# Nanobody mutations at the interface with a DUF6894 domain protein

## The starting design

The starting design was a 116-residue nanobody (VHH) directed at a DUF6894 domain-containing protein from Alphaproteobacteria. It had no confidently predicted position on the target. All structures and effects on binding below were estimates from structure prediction, not measurements.

Target sequence: MPHFYFHIFNDQDTIDREGLELPDFAAARKTAVSEARILAGESIRRGHLNLGHRIDIEDDAGKITPVAFRDAFTIEG

Starting binder sequence: QVQLQESGGGLVQAGGSLRLSCAASGNIFGISITGWYRQAPGKEREFVAGIFLRITYYADSVKGRFTISRDNAKNTVYLQMNSLKPEDTAVYYCAAEDPFTDEYYWGQGTQVTVSS

The predicted pose of the binder on its target:
Amino acid sequence: MPHFYFHIFNDQDTIDREGLELPDFAAARKTAVSEARILAGESIRRGHLNLGHRIDIEDDAGKITPVAFRDAFTIEG
Amino acid sequence: QVQLQESGGGLVQAGGSLRLSCAASGNIFGISITGWYRQAPGKEREFVAGIFLRITYYADSVKGRFTISRDNAKNTVYLQMNSLKPEDTAVYYCAAEDPFTDEYYWGQGTQVTVSS
Repeated sequence: MPHFYFHIFNDQDTIDREGLELPDFAAARKTAVSEARILAGESIRRGHLNLGHRIDIEDDAGKITPVAFRDAFTIEG
Repeated sequence: QVQLQESGGGLVQAGGSLRLSCAASGNIFGISITGWYRQAPGKEREFVAGIFLRITYYADSVKGRFTISRDNAKNTVYLQMNSLKPEDTAVYYCAAEDPFTDEYYWGQGTQVTVSS
């Protein structure tokens, strides 16, 4: 089963050294979206939101795919 | 259907410690968004702590005193509560969300009472 790492780049950089086995990249992207939504929700509870923050998905080959917070949810107003 | 069961609540004096456990009937916690919530009488349910993968996050009122952790082998999430205060008195609930199905699971709650 493929192994993916989820690096967090917000007000602090958090490098994932453990990773998680997931069936494919689609599952990894859903995971990163869920992380981004958690972190964005935490930030909103403190009164701010930086849509340029991101989660970088790293696969076994070292390929990096970023998921920006702006891409994890919709904003309506 | 995943079922969640909290345990470890009880009566403790201020300054004391308790460890809550949330056991799942299915193998969910490795990929779930899991959290602890609490509800004091007459108040709305509020977030306490959450864990997803390696991310842990806390309400400001408990940061530095409470620690959430996960044991995937036991399919269990823990809340270590140190330096307890009377204002921590509440029913504590475990909740988990499957990020692939958006299904949400709640436990029945465990009472924590902190006396002066």

Residues were numbered sequentially along each chain, not by an antibody scheme. At each step, a script mutated the running best binder, and the variant was compared with it.

## The CDR2 loop

The first step, Y57F, removed the hydroxyl from binder Tyr57, which had no reliable contacts in the starting model. Our calculations indicated that Y57F disfavored complex formation. The pose remained uncertain, so no contact could explain the decline.

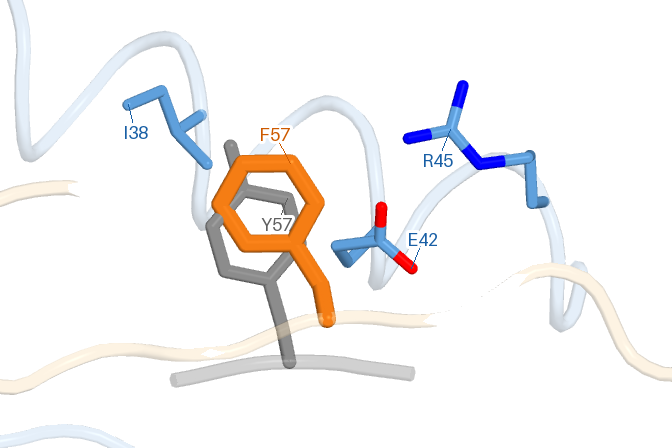
Y57F is shown with the old side chain in gray, the new one in orange, and target Ile38, Glu42 and Arg45 in blue. Each close-up shows one of several predicted models, with close polar atoms joined by dashes; the text counts only contacts that most of the models share.

I55V shortened binder Ile55, whose partners were likewise unknown, by one methyl group. This CDR2 mutation was predicted to disfavor binding. The variant also lacked a dependable placement, and the cause was unclear.

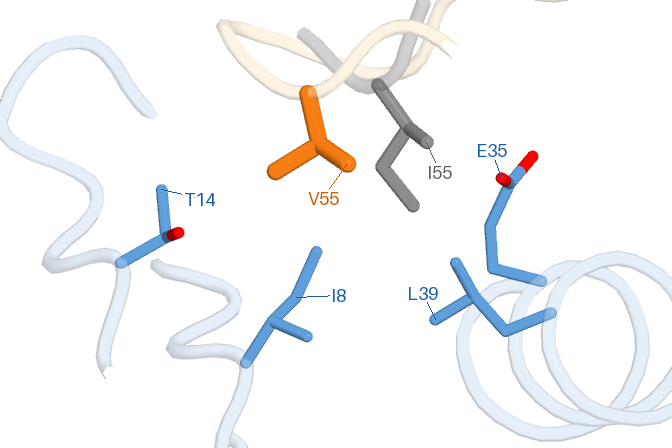
I55V is shown with target Ile8, Thr14, Glu35 and Leu39.

Y58N exchanged binder Tyr58, also without assignable contacts, for a small amide. It was evaluated for its effect on binding, and the computed call was unfavorable. No defined interface emerged to suggest why.

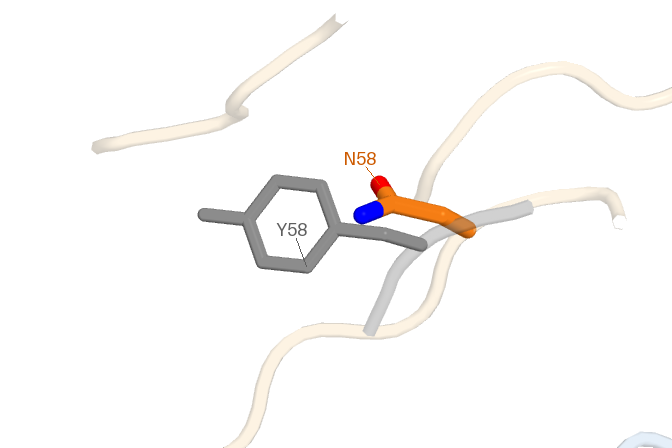
Y58N is shown with no target residue near enough to draw.

R54Q removed the positive charge of binder Arg54, which had no established partner. The calculations indicated that it hindered complex formation. The placement was still unresolved, so the loss could not be traced to a particular interaction.

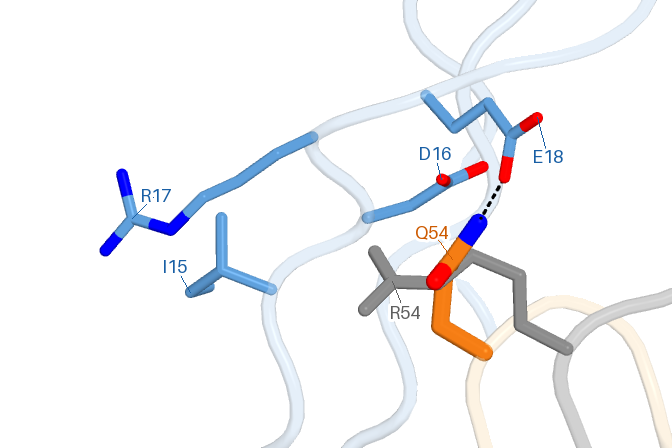
R54Q is shown with target Ile15, Asp16, Arg17 and Glu18.

Y57W put a larger aromatic group in place of the still unplaced binder Tyr57. The mutation was predicted to favor binding, and the variant became the running best. A defined pose appeared, with Trp57 lying against Ile38 and Glu42 on a target helix. The broad indole probably covered the isoleucine and the aliphatic part of the glutamate better than a single ring could.

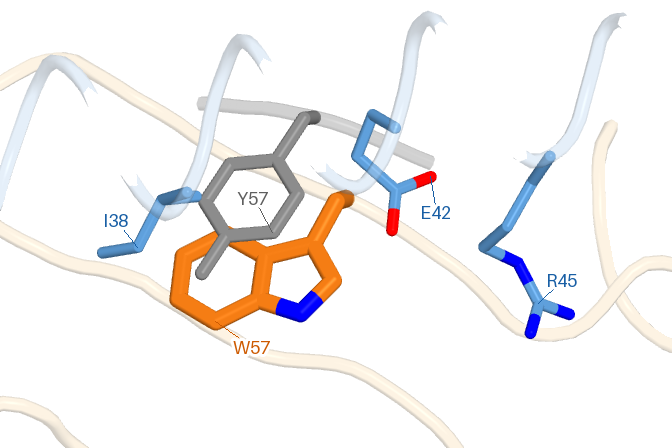
Y57W is shown with target Ile38, Glu42 and Arg45.

## Positions across the three loops

E103D shortened binder Glu103, a CDR3 residue with no consistent target contact. On evaluation, the predicted effect was neutral, and the running best was kept. Asp103 found no steady partner either, which likely explained why the length of this acid mattered little.

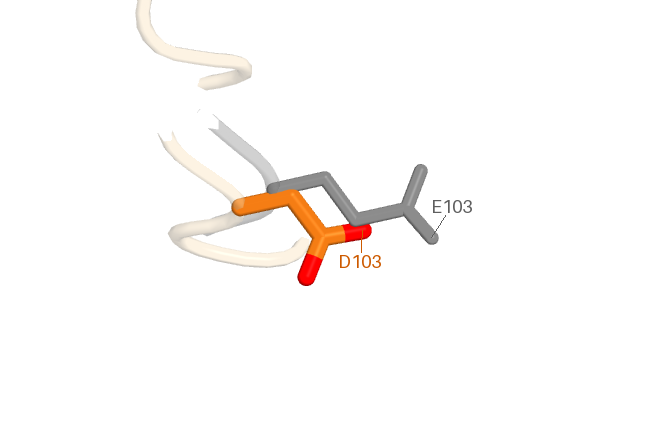
E103D is shown without target residues, none being close.

W57I replaced the binder tryptophan that rested on target Ile38 and Glu42. Our calculations indicated that it strongly disfavored complex formation. The model no longer placed the binder with confidence. Hydrophobicity alone was apparently insufficient here, as a compact aliphatic group could not supply the indole's wide, flat surface.

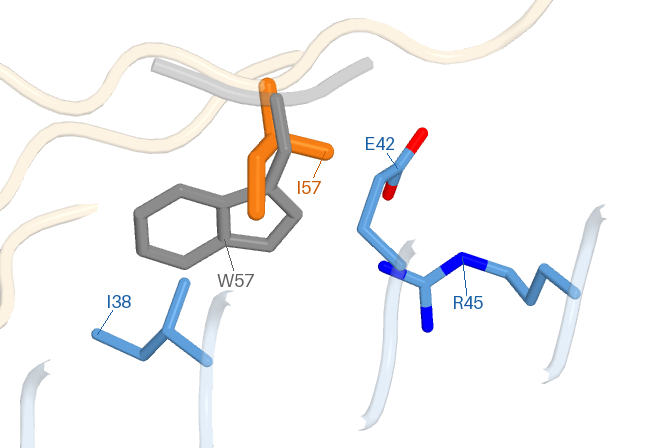
W57I is shown with target Ile38, Glu42 and Arg45.

I31R/I55Y changed two binder isoleucines: Ile31 in CDR1 touched target Leu20, and Ile55 sat against target Ile8, Glu35 and Leu39. The pair was predicted to weaken binding greatly. The defined pose was lost. A charge beside the leucine or a bulky ring at position 55 could each have disrupted nonpolar packing, but their effects were not separated.

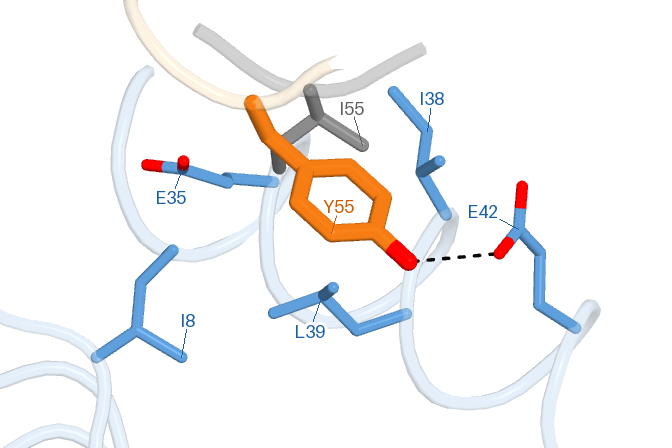
The I55Y mutation is shown with target Ile8, Glu35, Ile38, Leu39 and Glu42.

I55V/P99F altered the same Ile55 together with binder Pro99, which made a backbone hydrogen bond to target Lys30. The computed call was unfavorable. Val55 touched target Glu35, Ile38 and Leu39, while Phe99 lay against target Lys30, Thr31 and Ser34 without the hydrogen bond. Elsewhere, binder Leu53 reached target Thr31, binder Asp60 formed a salt bridge with target Arg45, and binder Arg54 lost its hydrogen bond to the target Phe6 backbone. The ring may have shifted the binder, although this step isolated neither mutation.

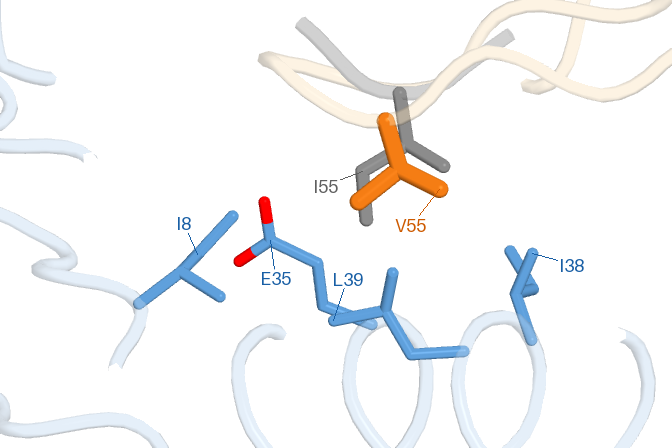
The I55V mutation is shown with target Ile8, Glu35, Ile38 and Leu39.

R54Y replaced binder Arg54, which packed and formed a salt bridge with target Asp16 and hydrogen-bonded to the target Phe6 backbone. The calculations indicated that it disfavored the complex. Tyr54 kept the hydrogen bond and touched target Ile8, Thr14 and Asp16, but could not form the salt bridge. Binder Leu53 traded target Glu35 for Phe6, binder Ile55 left target Ile8, and binder Asp60 paired with target Arg45. Together with R54Q, the result suggested that positive charge mattered at position 54.

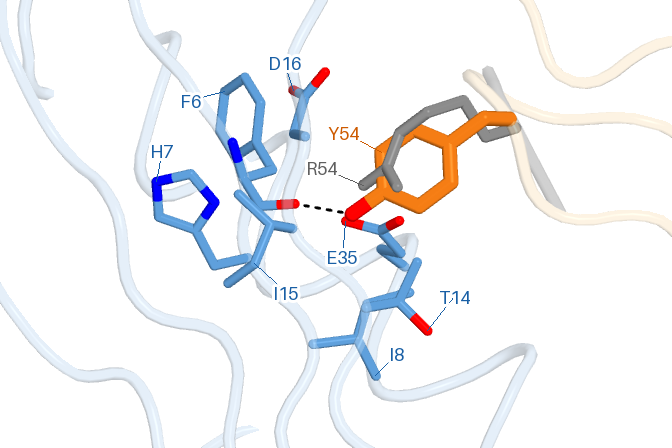
R54Y is shown with nearby target residues, including Phe6, Ile8, Thr14 and Asp16.

## CDR3 position 99 and the CDR2 surface

P99V replaced binder Pro99, whose contact was the backbone hydrogen bond to target Lys30. This CDR3 mutation was predicted to favor binding and was carried forward alongside Y57W. Val99 kept that bond, while binder Arg54 lost its bond to the target Phe6 backbone. The contacts did not explain the gain, though removing the proline ring may have let the loop settle more comfortably.

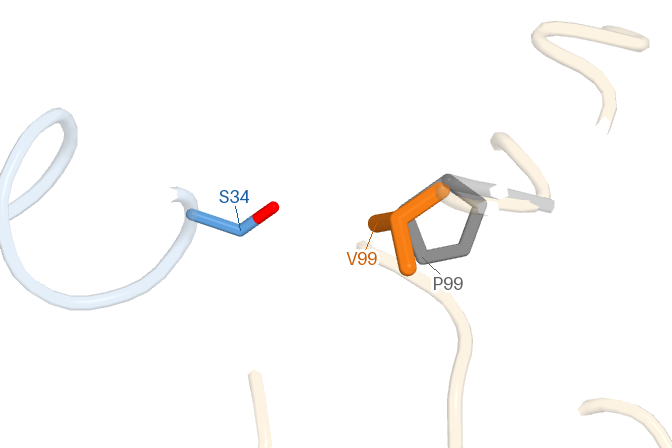
P99V is shown with target Ser34.

L53I/W57N changed binder Leu53, which rested on target Glu35, and binder Trp57, which covered target Ile38 and Glu42. The predicted effect on binding was strongly unfavorable. Ile53 touched target Leu20 and Glu35. Asn57 contacted and hydrogen-bonded to Glu42 but did not reach Ile38. Losing the indole was a plausible cause, given W57I, although a contribution from L53I could not be excluded.

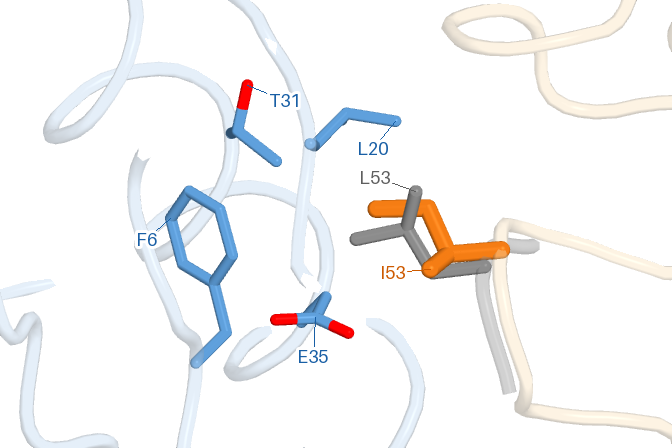
The L53I mutation is shown with target Phe6, Leu20, Thr31 and Glu35.

F52L/I55Y altered binder Phe52, which lay across target Ser34, Glu35 and Ile38, and the neighboring Ile55, which packed near target Glu35 and Leu39. Our calculations indicated that the pair greatly disfavored complex formation. Leu52 retained all three partners, and Tyr55 touched target Ile38 and Leu39 but not Glu35. Binder Leu53 reached target Phe6, while binder Phe100 left target Leu22 and gained a backbone hydrogen bond to target Lys30. A smaller group at 52 and a larger one at 55 may have spoiled the fit against the helix, but neither was tested alone.

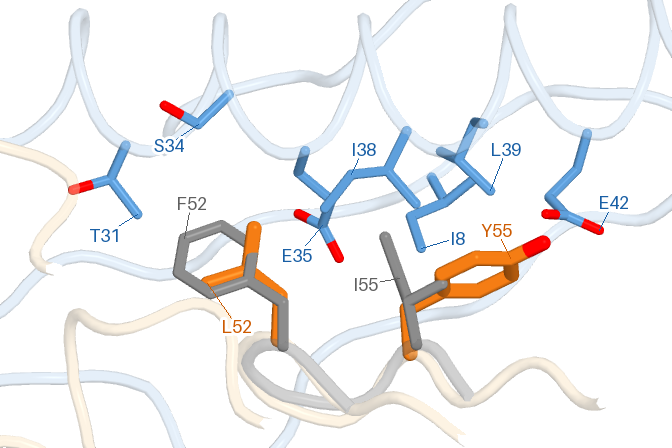
F52L/I55Y is shown with nearby target residues, including Ser34, Glu35, Ile38 and Leu39.

## The CDR1 and CDR3 contacts

G30N/F100L changed binder Gly30, which only grazed target Leu20, and binder Phe100, which packed against target Leu22, Ala27 and Lys30. These mutations were predicted to favor binding, and both entered the running best. Asn30 rested against Leu20. Leu100 kept the Ala27 contact and made a backbone hydrogen bond to Lys30, which also formed a new salt bridge with binder Asp102. The smaller leucine may have let CDR3 engage the lysine while asparagine added surface in CDR1, but the credit could not be divided.

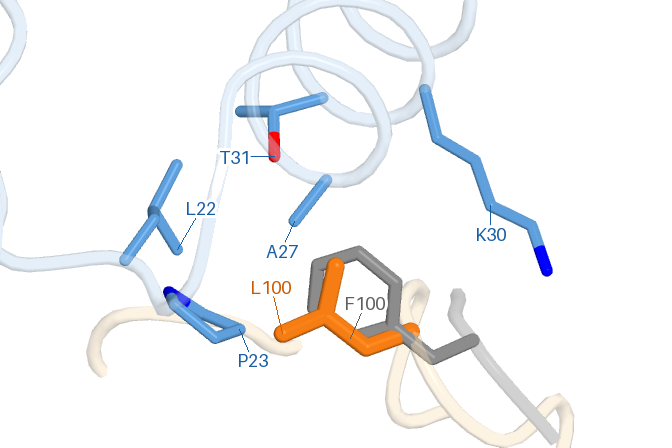
The F100L mutation is shown with target Leu22, Pro23, Ala27, Lys30 and Thr31.

V99F enlarged binder Val99, which now touched target Ser34 in addition to its backbone hydrogen bond with target Lys30. The computed call was strongly unfavorable. Phe99 kept the bond and packed against target Lys30 and Thr31 instead of Ser34. The ring was probably too bulky for this spot on the helix, consistent with the decline for I55V/P99F.

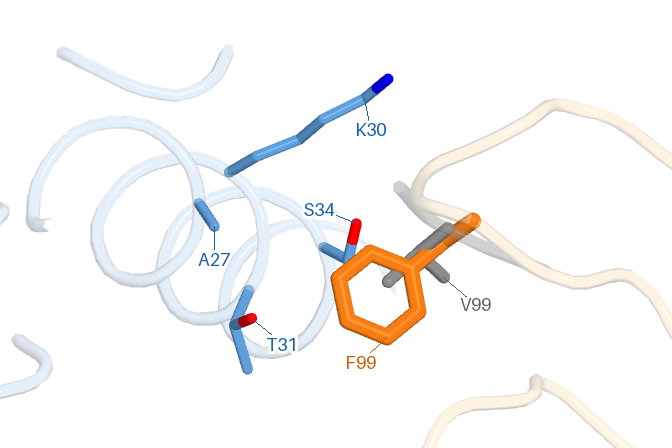
V99F is shown with target Ala27, Lys30, Thr31 and Ser34.

V99T exchanged a methyl for a hydroxyl in the same valine beside target Ser34 and Lys30. The calculations indicated that it disfavored complex formation. Thr99 kept its backbone bond but lost the Ser34 contact, binder Leu100 lost its bond to Lys30, and binder Lys63 came near the like-charged target Arg45. Because threonine and valine are similar in shape, the position appeared to prefer a nonpolar side chain as well as a small one.

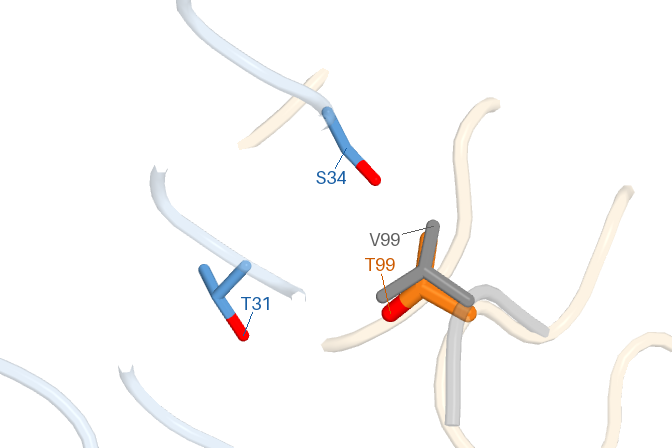
V99T is shown with target Thr31 and Ser34.

N30D placed a negative charge on binder Asn30, which lay against target Leu20. The mutation was predicted to have a neutral influence on binding, and asparagine was retained. Asp30 made the same contact, suggesting that this packing did not depend on the amide.

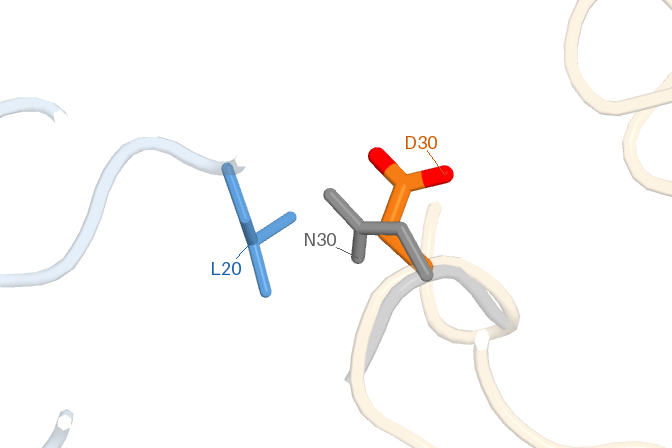
N30D is shown with target Leu20.

## Packing along the target helix

I55V was applied alone to the running best, in which binder Ile55 touched target Glu35, Ile38 and Leu39. The predicted effect was neutral, and isoleucine stayed. Val55 kept Glu35 and Leu39 but lost Ile38, and binder Lys63 approached target Arg45. Shortening this residue had been unfavorable in the starting design, so its cost apparently depended on context. Here, other binder residues still covered Ile38.

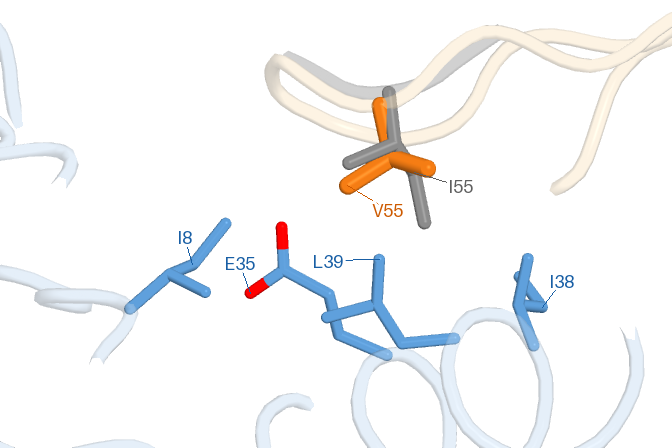
I55V is shown with target Ile8, Glu35, Ile38 and Leu39.

I33Y/I55V combined that shortening with a change to binder Ile33, which also packed against target Ile38. Our calculations indicated that the pair strongly disfavored complex formation. Tyr33 touched target Ser34 and Ile38 and hydrogen-bonded to the Ser34 backbone, while Val55 again kept only Glu35 and Leu39. Since I55V alone was neutral in this background, I33Y was the likely cause, perhaps because its ring crowded the helix despite the added bond.

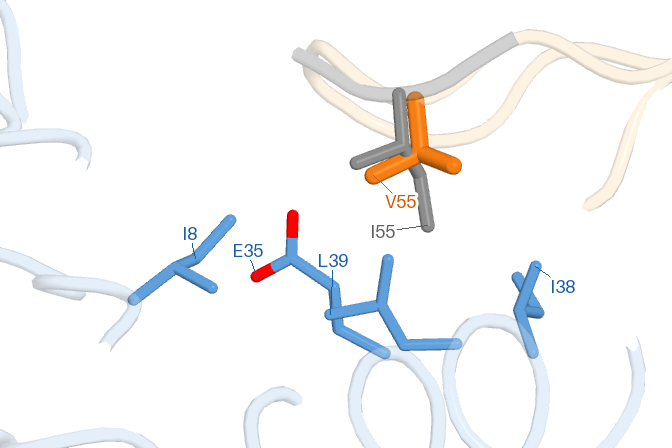
The I55V half of the pair is shown with target Ile8, Glu35, Ile38 and Leu39.

## The resulting interface

The best design overall carried G30N/Y57W/P99V/F100L. It was predicted to bind far better than the start, and its interface was modelled with moderate confidence.

Final binder sequence: QVQLQESGGGLVQAGGSLRLSCAASGNIFNISITGWYRQAPGKEREFVAGIFLRITWYADSVKGRFTISRDNAKNTVYLQMNSLKPEDTAVYYCAAEDVLTDEYYWGQGTQVTVSS

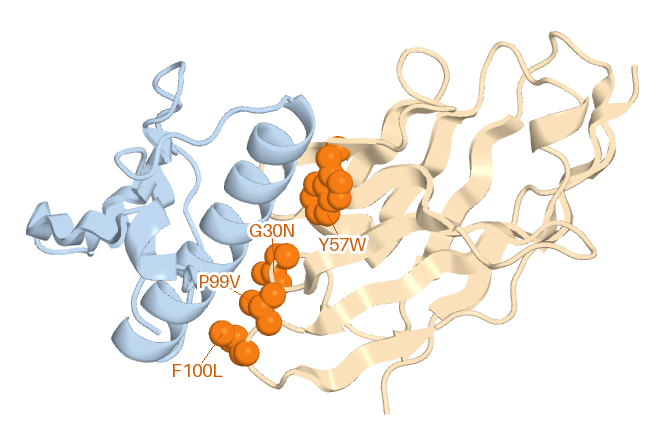
The final complex is shown with the target in pale blue, the binder in pale orange, and side chains that differ from the start as orange spheres.

The predictions favored a binder that covered the target helix from Ala27 to Glu42 with well-fitted, mostly nonpolar side chains. Tryptophan at binder position 57, over target Ile38 and Glu42, was the clearest preference. Binder Ile33, Phe52, Leu53 and Ile55 completed the packing around target Ser34, Glu35, Ile38 and Leu39, with valine tolerated at 55 in the improved background. In CDR3, a small nonpolar valine was favored at 99, and leucine at 100 lay against target Ala27, although it was only tested together with G30N.

Two charge pairs flanked this surface: binder Arg54 with target Asp16, and binder Asp102 with target Lys30, which also hydrogen-bonded to CDR3 at positions 99 and 100. Target Leu20 was covered by binder Ile31 and by position 30, where asparagine and aspartate served about equally.

The predictions argued against smaller residues at binder position 57, loss of the charge at 54, phenylalanine or threonine at 99, and probably tyrosine at 33. Tyrosine at 55, arginine at 31, leucine at 52 and isoleucine at 53 appeared only in strongly disfavored pairs, so their individual costs remained uncertain. Added bulk or an extra hydrogen bond did not by itself improve predicted binding, which appeared to depend more on how each side chain fitted the target surface.